# Antibody Fv design against a DUF2325 domain-containing protein

The target is a DUF2325 domain-containing protein from a Polyangiaceae bacterium.

Target sequence: MSKIVQRNNGSFLEAGMRIAVIGGHDRSEVALGAVARESGHELEFHPGHVGGRGANEIRRIVARADLVVVVTDVNSHGAVNVARGEARKHHHRVVYTKRFGTHQLERLLMAG

Starting Fv, numbered sequentially along each chain: VH: EVQLVESGGGLIQPGGSLRLSCAASGLTFSKYPMSWVRQAPGKGLEWVSVLSSSGRTNYAGSVKGRFTISRDNSKNTLYLQMNSLRAEDTAVYYCARQFFSTDFYVWGQGTTVTVSS VL: DIQMTQSPSSLSASVGDRVTITCRASQSIDIQLNWYQQKPGKAPKLLIYAASFLESGVPSRFSGSGSGTDFTLTISSLQPEDFATYYCQQVYDLLEWTFGPGTKVDIK

All structures and outcomes below came from a structural model and remain predictions, untested by experiment.

## Trial 1

Heavy-chain G26S / light-chain I31E was expected to reduce affinity sharply relative to the starting design, which remained the baseline. Heavy-chain Gly26 had only grazed target His91, whereas light-chain Ile31, in CDR-L1, had rested against target Thr72, Tyr96, Thr97 and Lys98. The variant could not be placed reliably on the target. Putting a charge into that close-fitting site was the likelier cause.

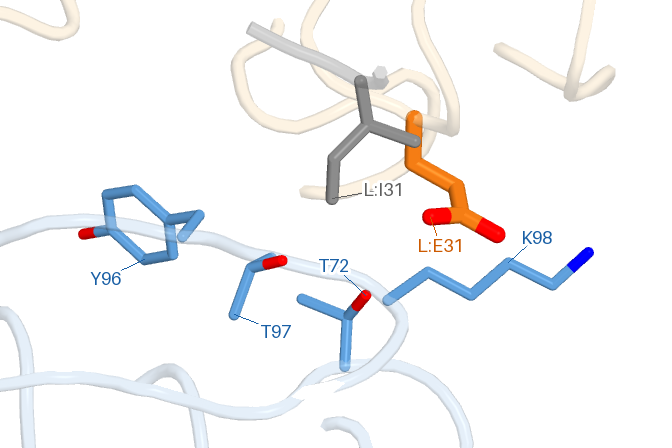
Light-chain I31E near target Thr72, Tyr96, Thr97 and Lys98, with the old side chain gray, the new one orange and target residues blue. The close-ups each come from a single predicted structure, whose polar contacts are dashed; the discussion ignores those that don't recur across predictions.

## Trial 2

The calculation strongly disfavored heavy-chain L27S / light-chain I31Q, and the baseline stood. Heavy-chain Leu27 had made no lasting target contact. Glutamine at light-chain 31 carried no charge, yet the binding mode was again uncertain, suggesting that the loss of isoleucine's nonpolar surface mattered.

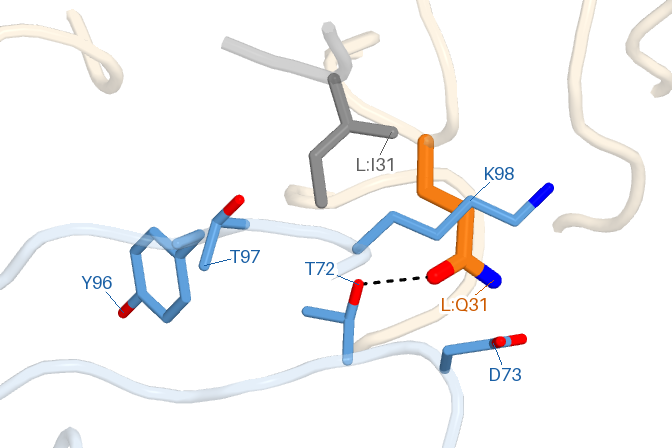
Light-chain I31Q beside target Thr72, Asp73 and Tyr96 to Lys98.

## Trial 3

With heavy-chain Y105D / light-chain I31A, predicted affinity fell steeply, so neither mutation was kept. No dependable pose emerged. Heavy-chain Tyr105 had lain against target Arg88, and aspartate offered a complementary charge but no ring. Alanine at light-chain 31 was nonpolar but perhaps too small to fill the site.

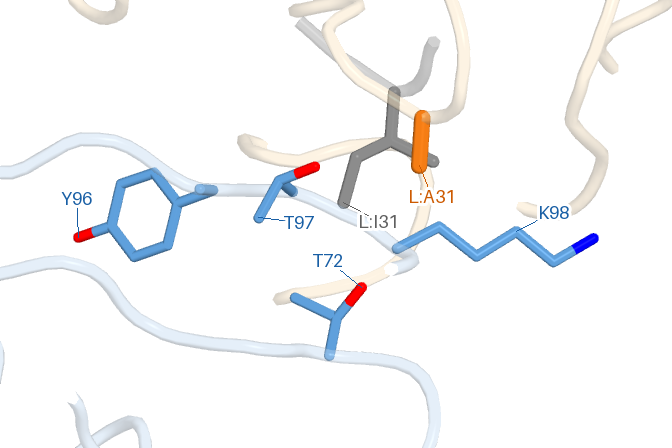
Light-chain I31A with target Thr72, Tyr96, Thr97 and Lys98.

## Trial 4

Heavy-chain N58H / light-chain I31D had a large negative predicted effect and was dropped. Heavy-chain Asn58 had no steady target contact, and the variant found no convincing pose. Light-chain Ile31 was the common factor in the trials so far, suggesting that its site needed hydrophobic bulk, even with target Lys98 nearby. It was never mutated alone, however.

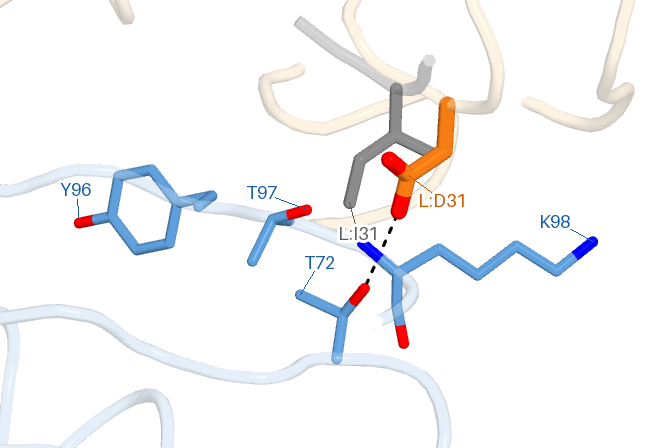
Light-chain I31D among target Thr72, Tyr96, Thr97 and Lys98.

## Trial 5

Heavy-chain R56H/D103E left predicted affinity about the same, and the baseline was retained. In CDR-H2, Arg56 had touched target Gly10, while histidine met target Phe12 instead. In CDR-H3, the longer Glu103 preserved aspartate's salt bridge to target Arg84. Heavy-chain Phe99 moved from target Arg93 to Arg88. These exchanges apparently balanced out.

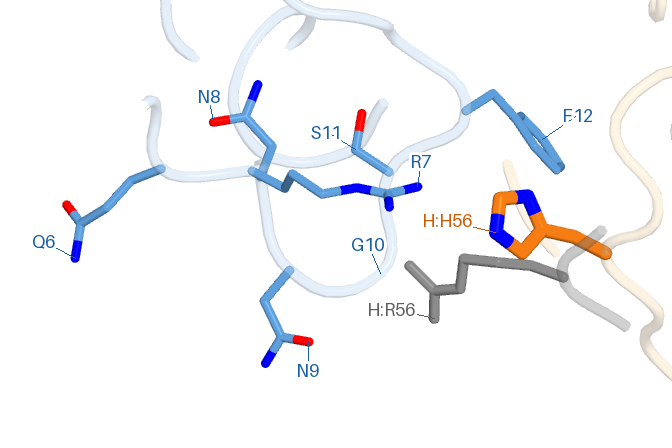
Heavy-chain R56H alongside the target segment from Gln6 to Phe12.

## Trial 6

Heavy-chain F100G/D103E was expected to enhance affinity and became the baseline. Phe100 had contacted target Arg93 and Gly112, whereas glycine only skimmed target His92, Arg93 and Val94. Glu103 kept the salt bridge to target Arg84. The pose shifted, heavy-chain Tyr32 gained a hydrogen bond to target His91, and heavy-chain Phe99 again traded target Arg93 for Arg88. Removing the ring may have let CDR-H3 settle differently, although F100G was not tested alone.

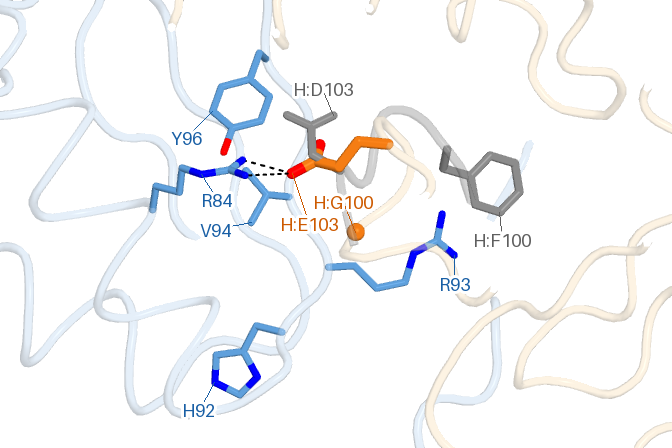
Heavy-chain F100G/D103E near target Arg84, His92, Arg93 and Val94, with the earlier binder superimposed on the variant's pose.

## Trial 7

Heavy-chain S53T/S101Q / light-chain D30G was heavily disfavored by the calculation and was not adopted. Heavy-chain Ser53 had no stable target contact, and Ser101 only brushed target Arg93 to Val95. Light-chain Asp30, however, had hydrogen-bonded to target Thr97 and the Lys98 backbone. Glycine could not supply those side-chain bonds, which may explain why the model could not settle on a pose.

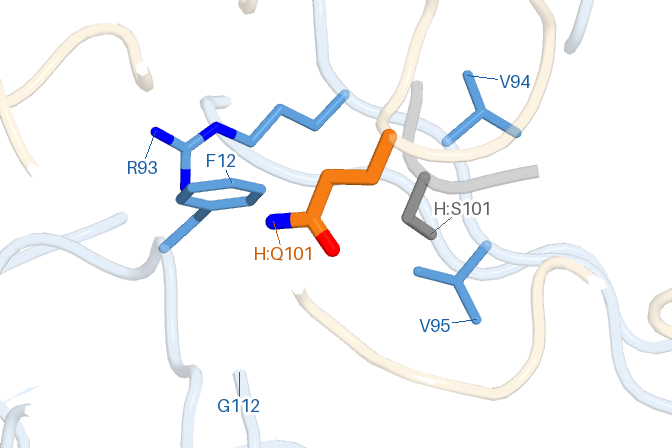
Heavy-chain S101Q with target Phe12, Arg93, Val94, Val95 and Gly112.

## Trial 8

Predicted affinity rose with heavy-chain P33F/E103D, and both mutations entered the baseline. In CDR-H1, Pro33 had lightly touched target Arg93, while phenylalanine made no persistent target contact. The restored Asp103 still paired with target Arg84. The pose shifted, but the contacts did not explain the gain.

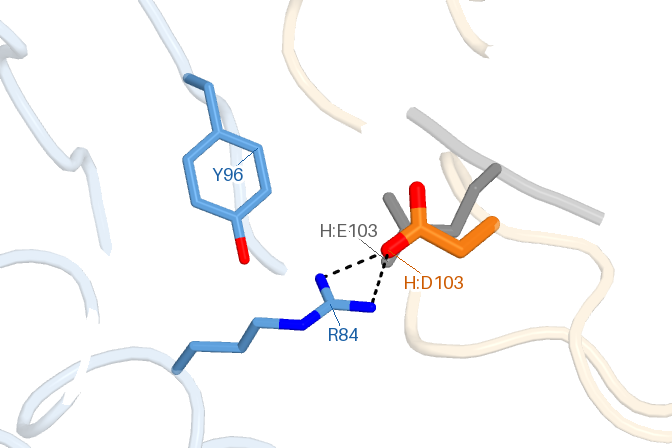
Heavy-chain E103D beside target Arg84 and Tyr96.

## Trial 9

For light-chain I31T/Y49A/E55L, the predicted effect was strongly negative, leaving the baseline unchanged. The variant had no reliable pose. Threonine kept the branching of Ile31 but was smaller and more polar. Alanine removed the framework Tyr49 ring from target Arg84 and Tyr96, and leucine could not reproduce the salt bridges of Glu55 to target Arg84 and Arg88. Any of these losses could have contributed.

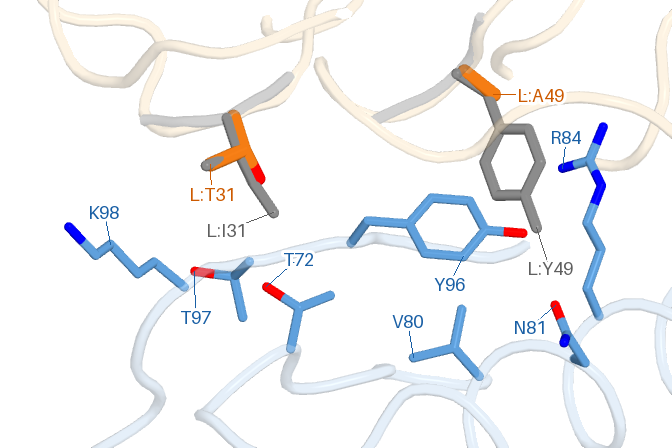
Light-chain I31T/Y49A near target Thr72, Arg84 and Tyr96 to Lys98, with the variant superimposed on the earlier pose.

## Trial 10

Heavy-chain Y32N/G100L / light-chain F53L was expected to reduce affinity and was set aside. Heavy-chain Asn32 lost tyrosine's hydrogen bond and ring contact with target His91, and Leu100 engaged the target no more than glycine had. In CDR-L2, Phe53 had covered target Thr72, His77 and Val80, but leucine scarcely reached Val80. In the shifted pose, heavy-chain Arg97 bonded to target His91, while heavy-chain Phe99 left target Arg84. The lost aromatic surface probably outweighed the new bond.

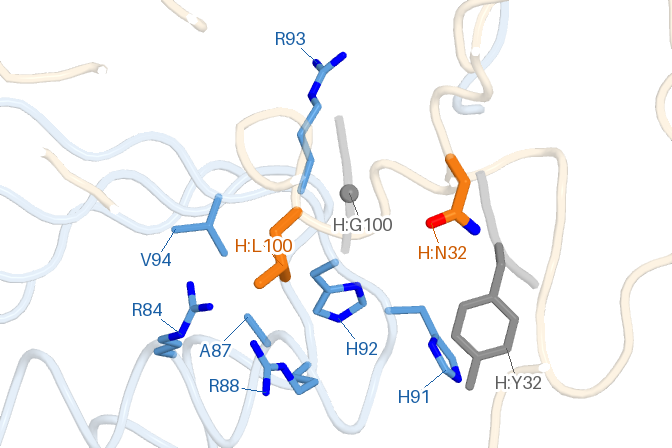
Heavy-chain G100L/Y32N with target Arg84, Arg88 and His91 to Val94.

## Trial 11

Heavy-chain G100F/S101N was essentially neutral in the calculation and was not carried forward. Unlike glycine, Phe100 leaned on target Arg93. Asn101 just reached target Val94 and Val95, where serine had made no steady contact. These modest additions seemed to offer little in this pose.

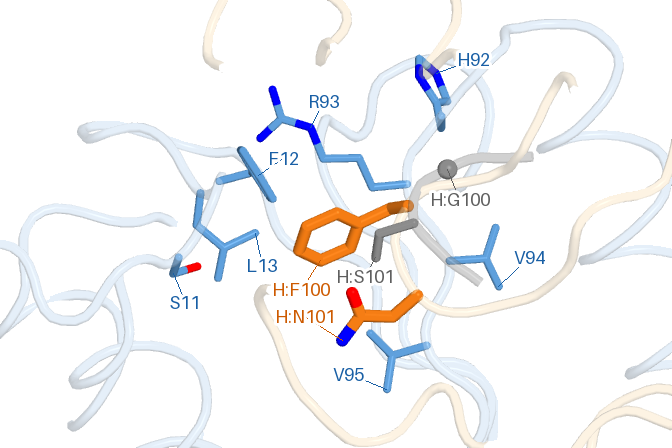
Heavy-chain G100F/S101N near target Phe12, Leu13 and His92 to Val95.

## Trial 12

Predicted affinity dropped sharply with heavy-chain D103N / light-chain A50I/L94H, so the baseline held. The binding mode became uncertain. Asparagine removed the charge that had paired heavy-chain Asp103 with target Arg84. Isoleucine may have crowded target Tyr96, which light-chain Ala50 had contacted, and histidine made the contact between light-chain 94 and target Ala111 more polar. Their effects could not be separated.

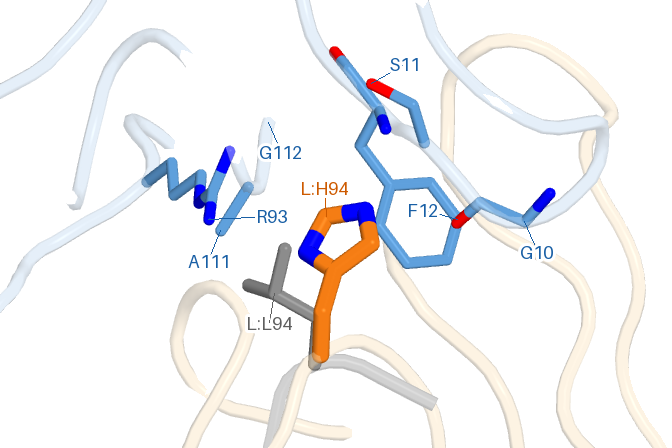
Light-chain L94H near target Phe12, Arg93, Ala111 and Gly112, with the variant superimposed on the earlier pose.

## Trial 13

The calculation disfavored heavy-chain F33P/F99Y/G100N, and the baseline was kept. Neither residue at position 33 steadily touched the target. Tyr99 retained phenylalanine's contacts with target Ala87, Arg88 and Val94, lost Arg84, and hydrogen-bonded to the Ala87 and Arg88 backbone. Asn100 sat more closely than glycine against target His92 to Val94 and bonded to the Arg93 backbone. The added bonds brought no net gain, possibly because burying polar groups carried a cost or because Phe33 had supported the loops.

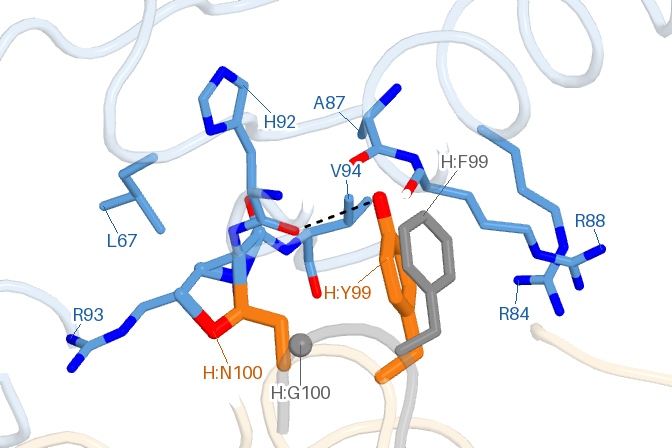
Heavy-chain F99Y/G100N with target Arg84, Ala87, Arg88 and His92 to Val94.

## Trial 14

Heavy-chain R56F/Y105R / light-chain L94F was expected to reduce affinity greatly and was discarded. Heavy-chain Phe56 lay along target Gly10 to Phe12 but gave up arginine's hydrogen bonds to the Asn9 and Ser11 backbone. Heavy-chain Arg105 replaced a ring contact with a positive charge close to target Arg88. Light-chain Phe94 extended leucine's contact with target Ala111 to Phe12 and Leu108. Repulsion and lost hydrogen bonds plausibly overwhelmed the extra hydrophobic contact.

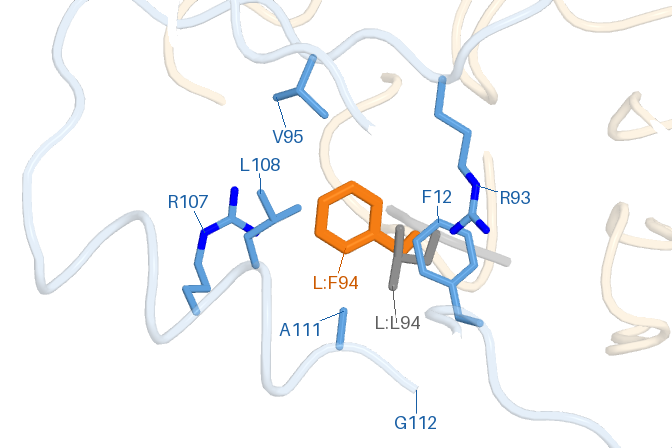
Light-chain L94F among target Phe12, Arg107, Leu108 and Ala111.

## Trial 15

Heavy-chain G100F/S101N/F104N had a positive predicted effect and became the baseline. The pose shifted, seating Phe100 against the hydrophobic target residues Val95 and Leu108 and letting Asn101 hydrogen-bond to the target Tyr96 backbone. Heavy-chain Lys31 and Tyr32 gained contacts with target Arg93, while Tyr32 left target His91 and heavy-chain Phe99 left target Arg84.

Only F104N distinguished this variant from trial 11, so it made the difference on that background. Yet Phe104 had no steady target contact in the preceding baseline, and asparagine merely grazed target His91 and His92. The benefit was probably indirect, with the smaller side chain allowing CDR-H3 to reposition.

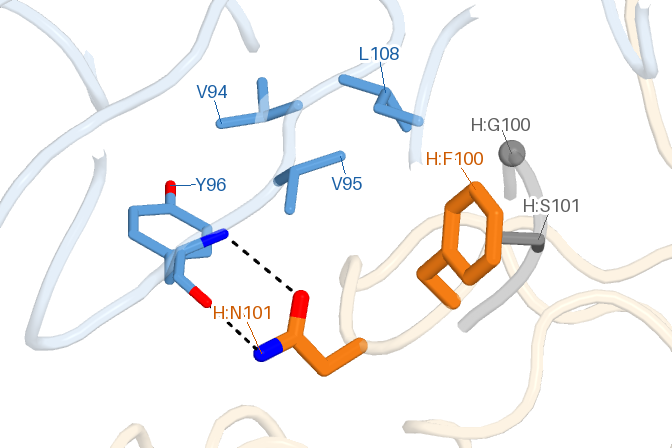
Heavy-chain G100F/S101N beside target Val94, Val95, Tyr96 and Leu108, with the earlier binder superimposed on the variant's pose.

## Trial 16

With heavy-chain S53T/F99Y / light-chain F53T, predicted affinity fell substantially, and the baseline stayed. Heavy-chain Thr53 bonded to the backbone of target Gly112, whereas serine had bonded to that of Phe12. Heavy-chain Tyr99 kept target Leu67, Arg93 and Val95 but lost Leu13. Light-chain Phe53 had spanned target Val80, Arg84 and Tyr96, while threonine hardly reached Arg84. Light-chain Leu94 regained target Ala111, and heavy-chain Lys31 lost its close fit against target Arg93. As in trial 10, losing the light-chain ring was a plausible contributor.

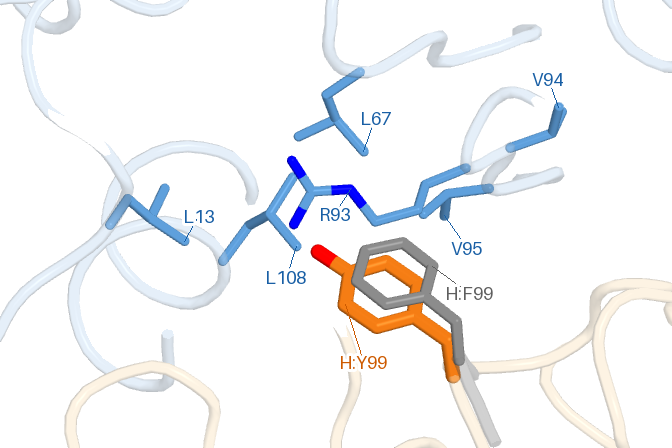
Heavy-chain F99Y with target Leu13, Leu67, Arg93, Val95 and Leu108.

## The resulting design

The best design came from trial 15 and differed from the start by heavy-chain P33F/S101N/F104N. Its interface was modelled with confidence, and its predicted affinity was far higher than that of the starting Fv.

Final sequence: VH: EVQLVESGGGLIQPGGSLRLSCAASGLTFSKYFMSWVRQAPGKGLEWVSVLSSSGRTNYAGSVKGRFTISRDNSKNTLYLQMNSLRAEDTAVYYCARQFFNTDNYVWGQGTTVTVSS VL: DIQMTQSPSSLSASVGDRVTITCRASQSIDIQLNWYQQKPGKAPKLLIYAASFLESGVPSRFSGSGSGTDFTLTISSLQPEDFATYYCQQVYDLLEWTFGPGTKVDIK

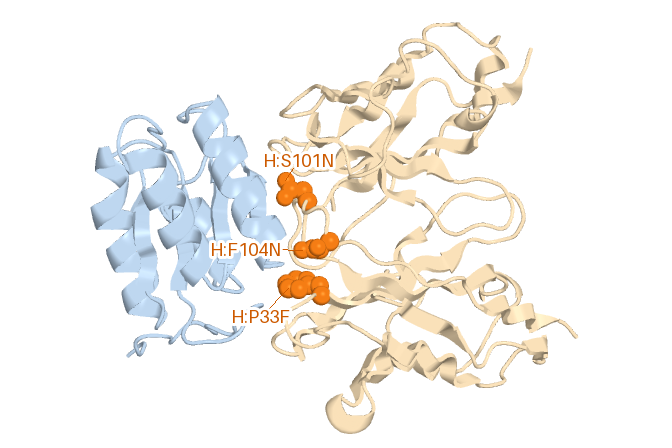
The final complex, with the target pale blue, the binder pale orange and side chains that differ from the start as orange spheres.

## What the predictions favored

The interface centered on the target strand from Val94 to Thr97 and its flanking loops. Around target Tyr96 to Lys98, the predictions favored hydrophobic bulk at light-chain Ile31, a small Ala50, and hydrogen bonds from light-chain Asp30, Gln32 and Ser67. The rings of light-chain Tyr49 and Phe53 covered target Tyr96, with Phe53 also reaching helical Val80 and Arg84.

Target Leu13, Leu67, Val95 and Leu108 suited the nonpolar rings of heavy-chain Phe99 and Phe100, while Asn101 bonded to the target Tyr96 backbone. That arrangement appeared when heavy-chain 104 became asparagine. Target Phe12 was surrounded by heavy-chain Phe33 and light-chain Leu94 and Leu95, with heavy-chain Ser52 to Ser54 bonding to its backbone. An acidic residue at heavy-chain 103 complemented target Arg84 or, in the final pose, Arg88.

Disfavored variants included those with smaller or polar residues at light-chain 31, no ring at light-chain 49 or 53, tyrosine at heavy-chain 99, a positive charge beside target Arg88, or no acid at light-chain 30, light-chain 55 or heavy-chain 103. Each of these changes came with other mutations, so the reasons to avoid them remained inferences.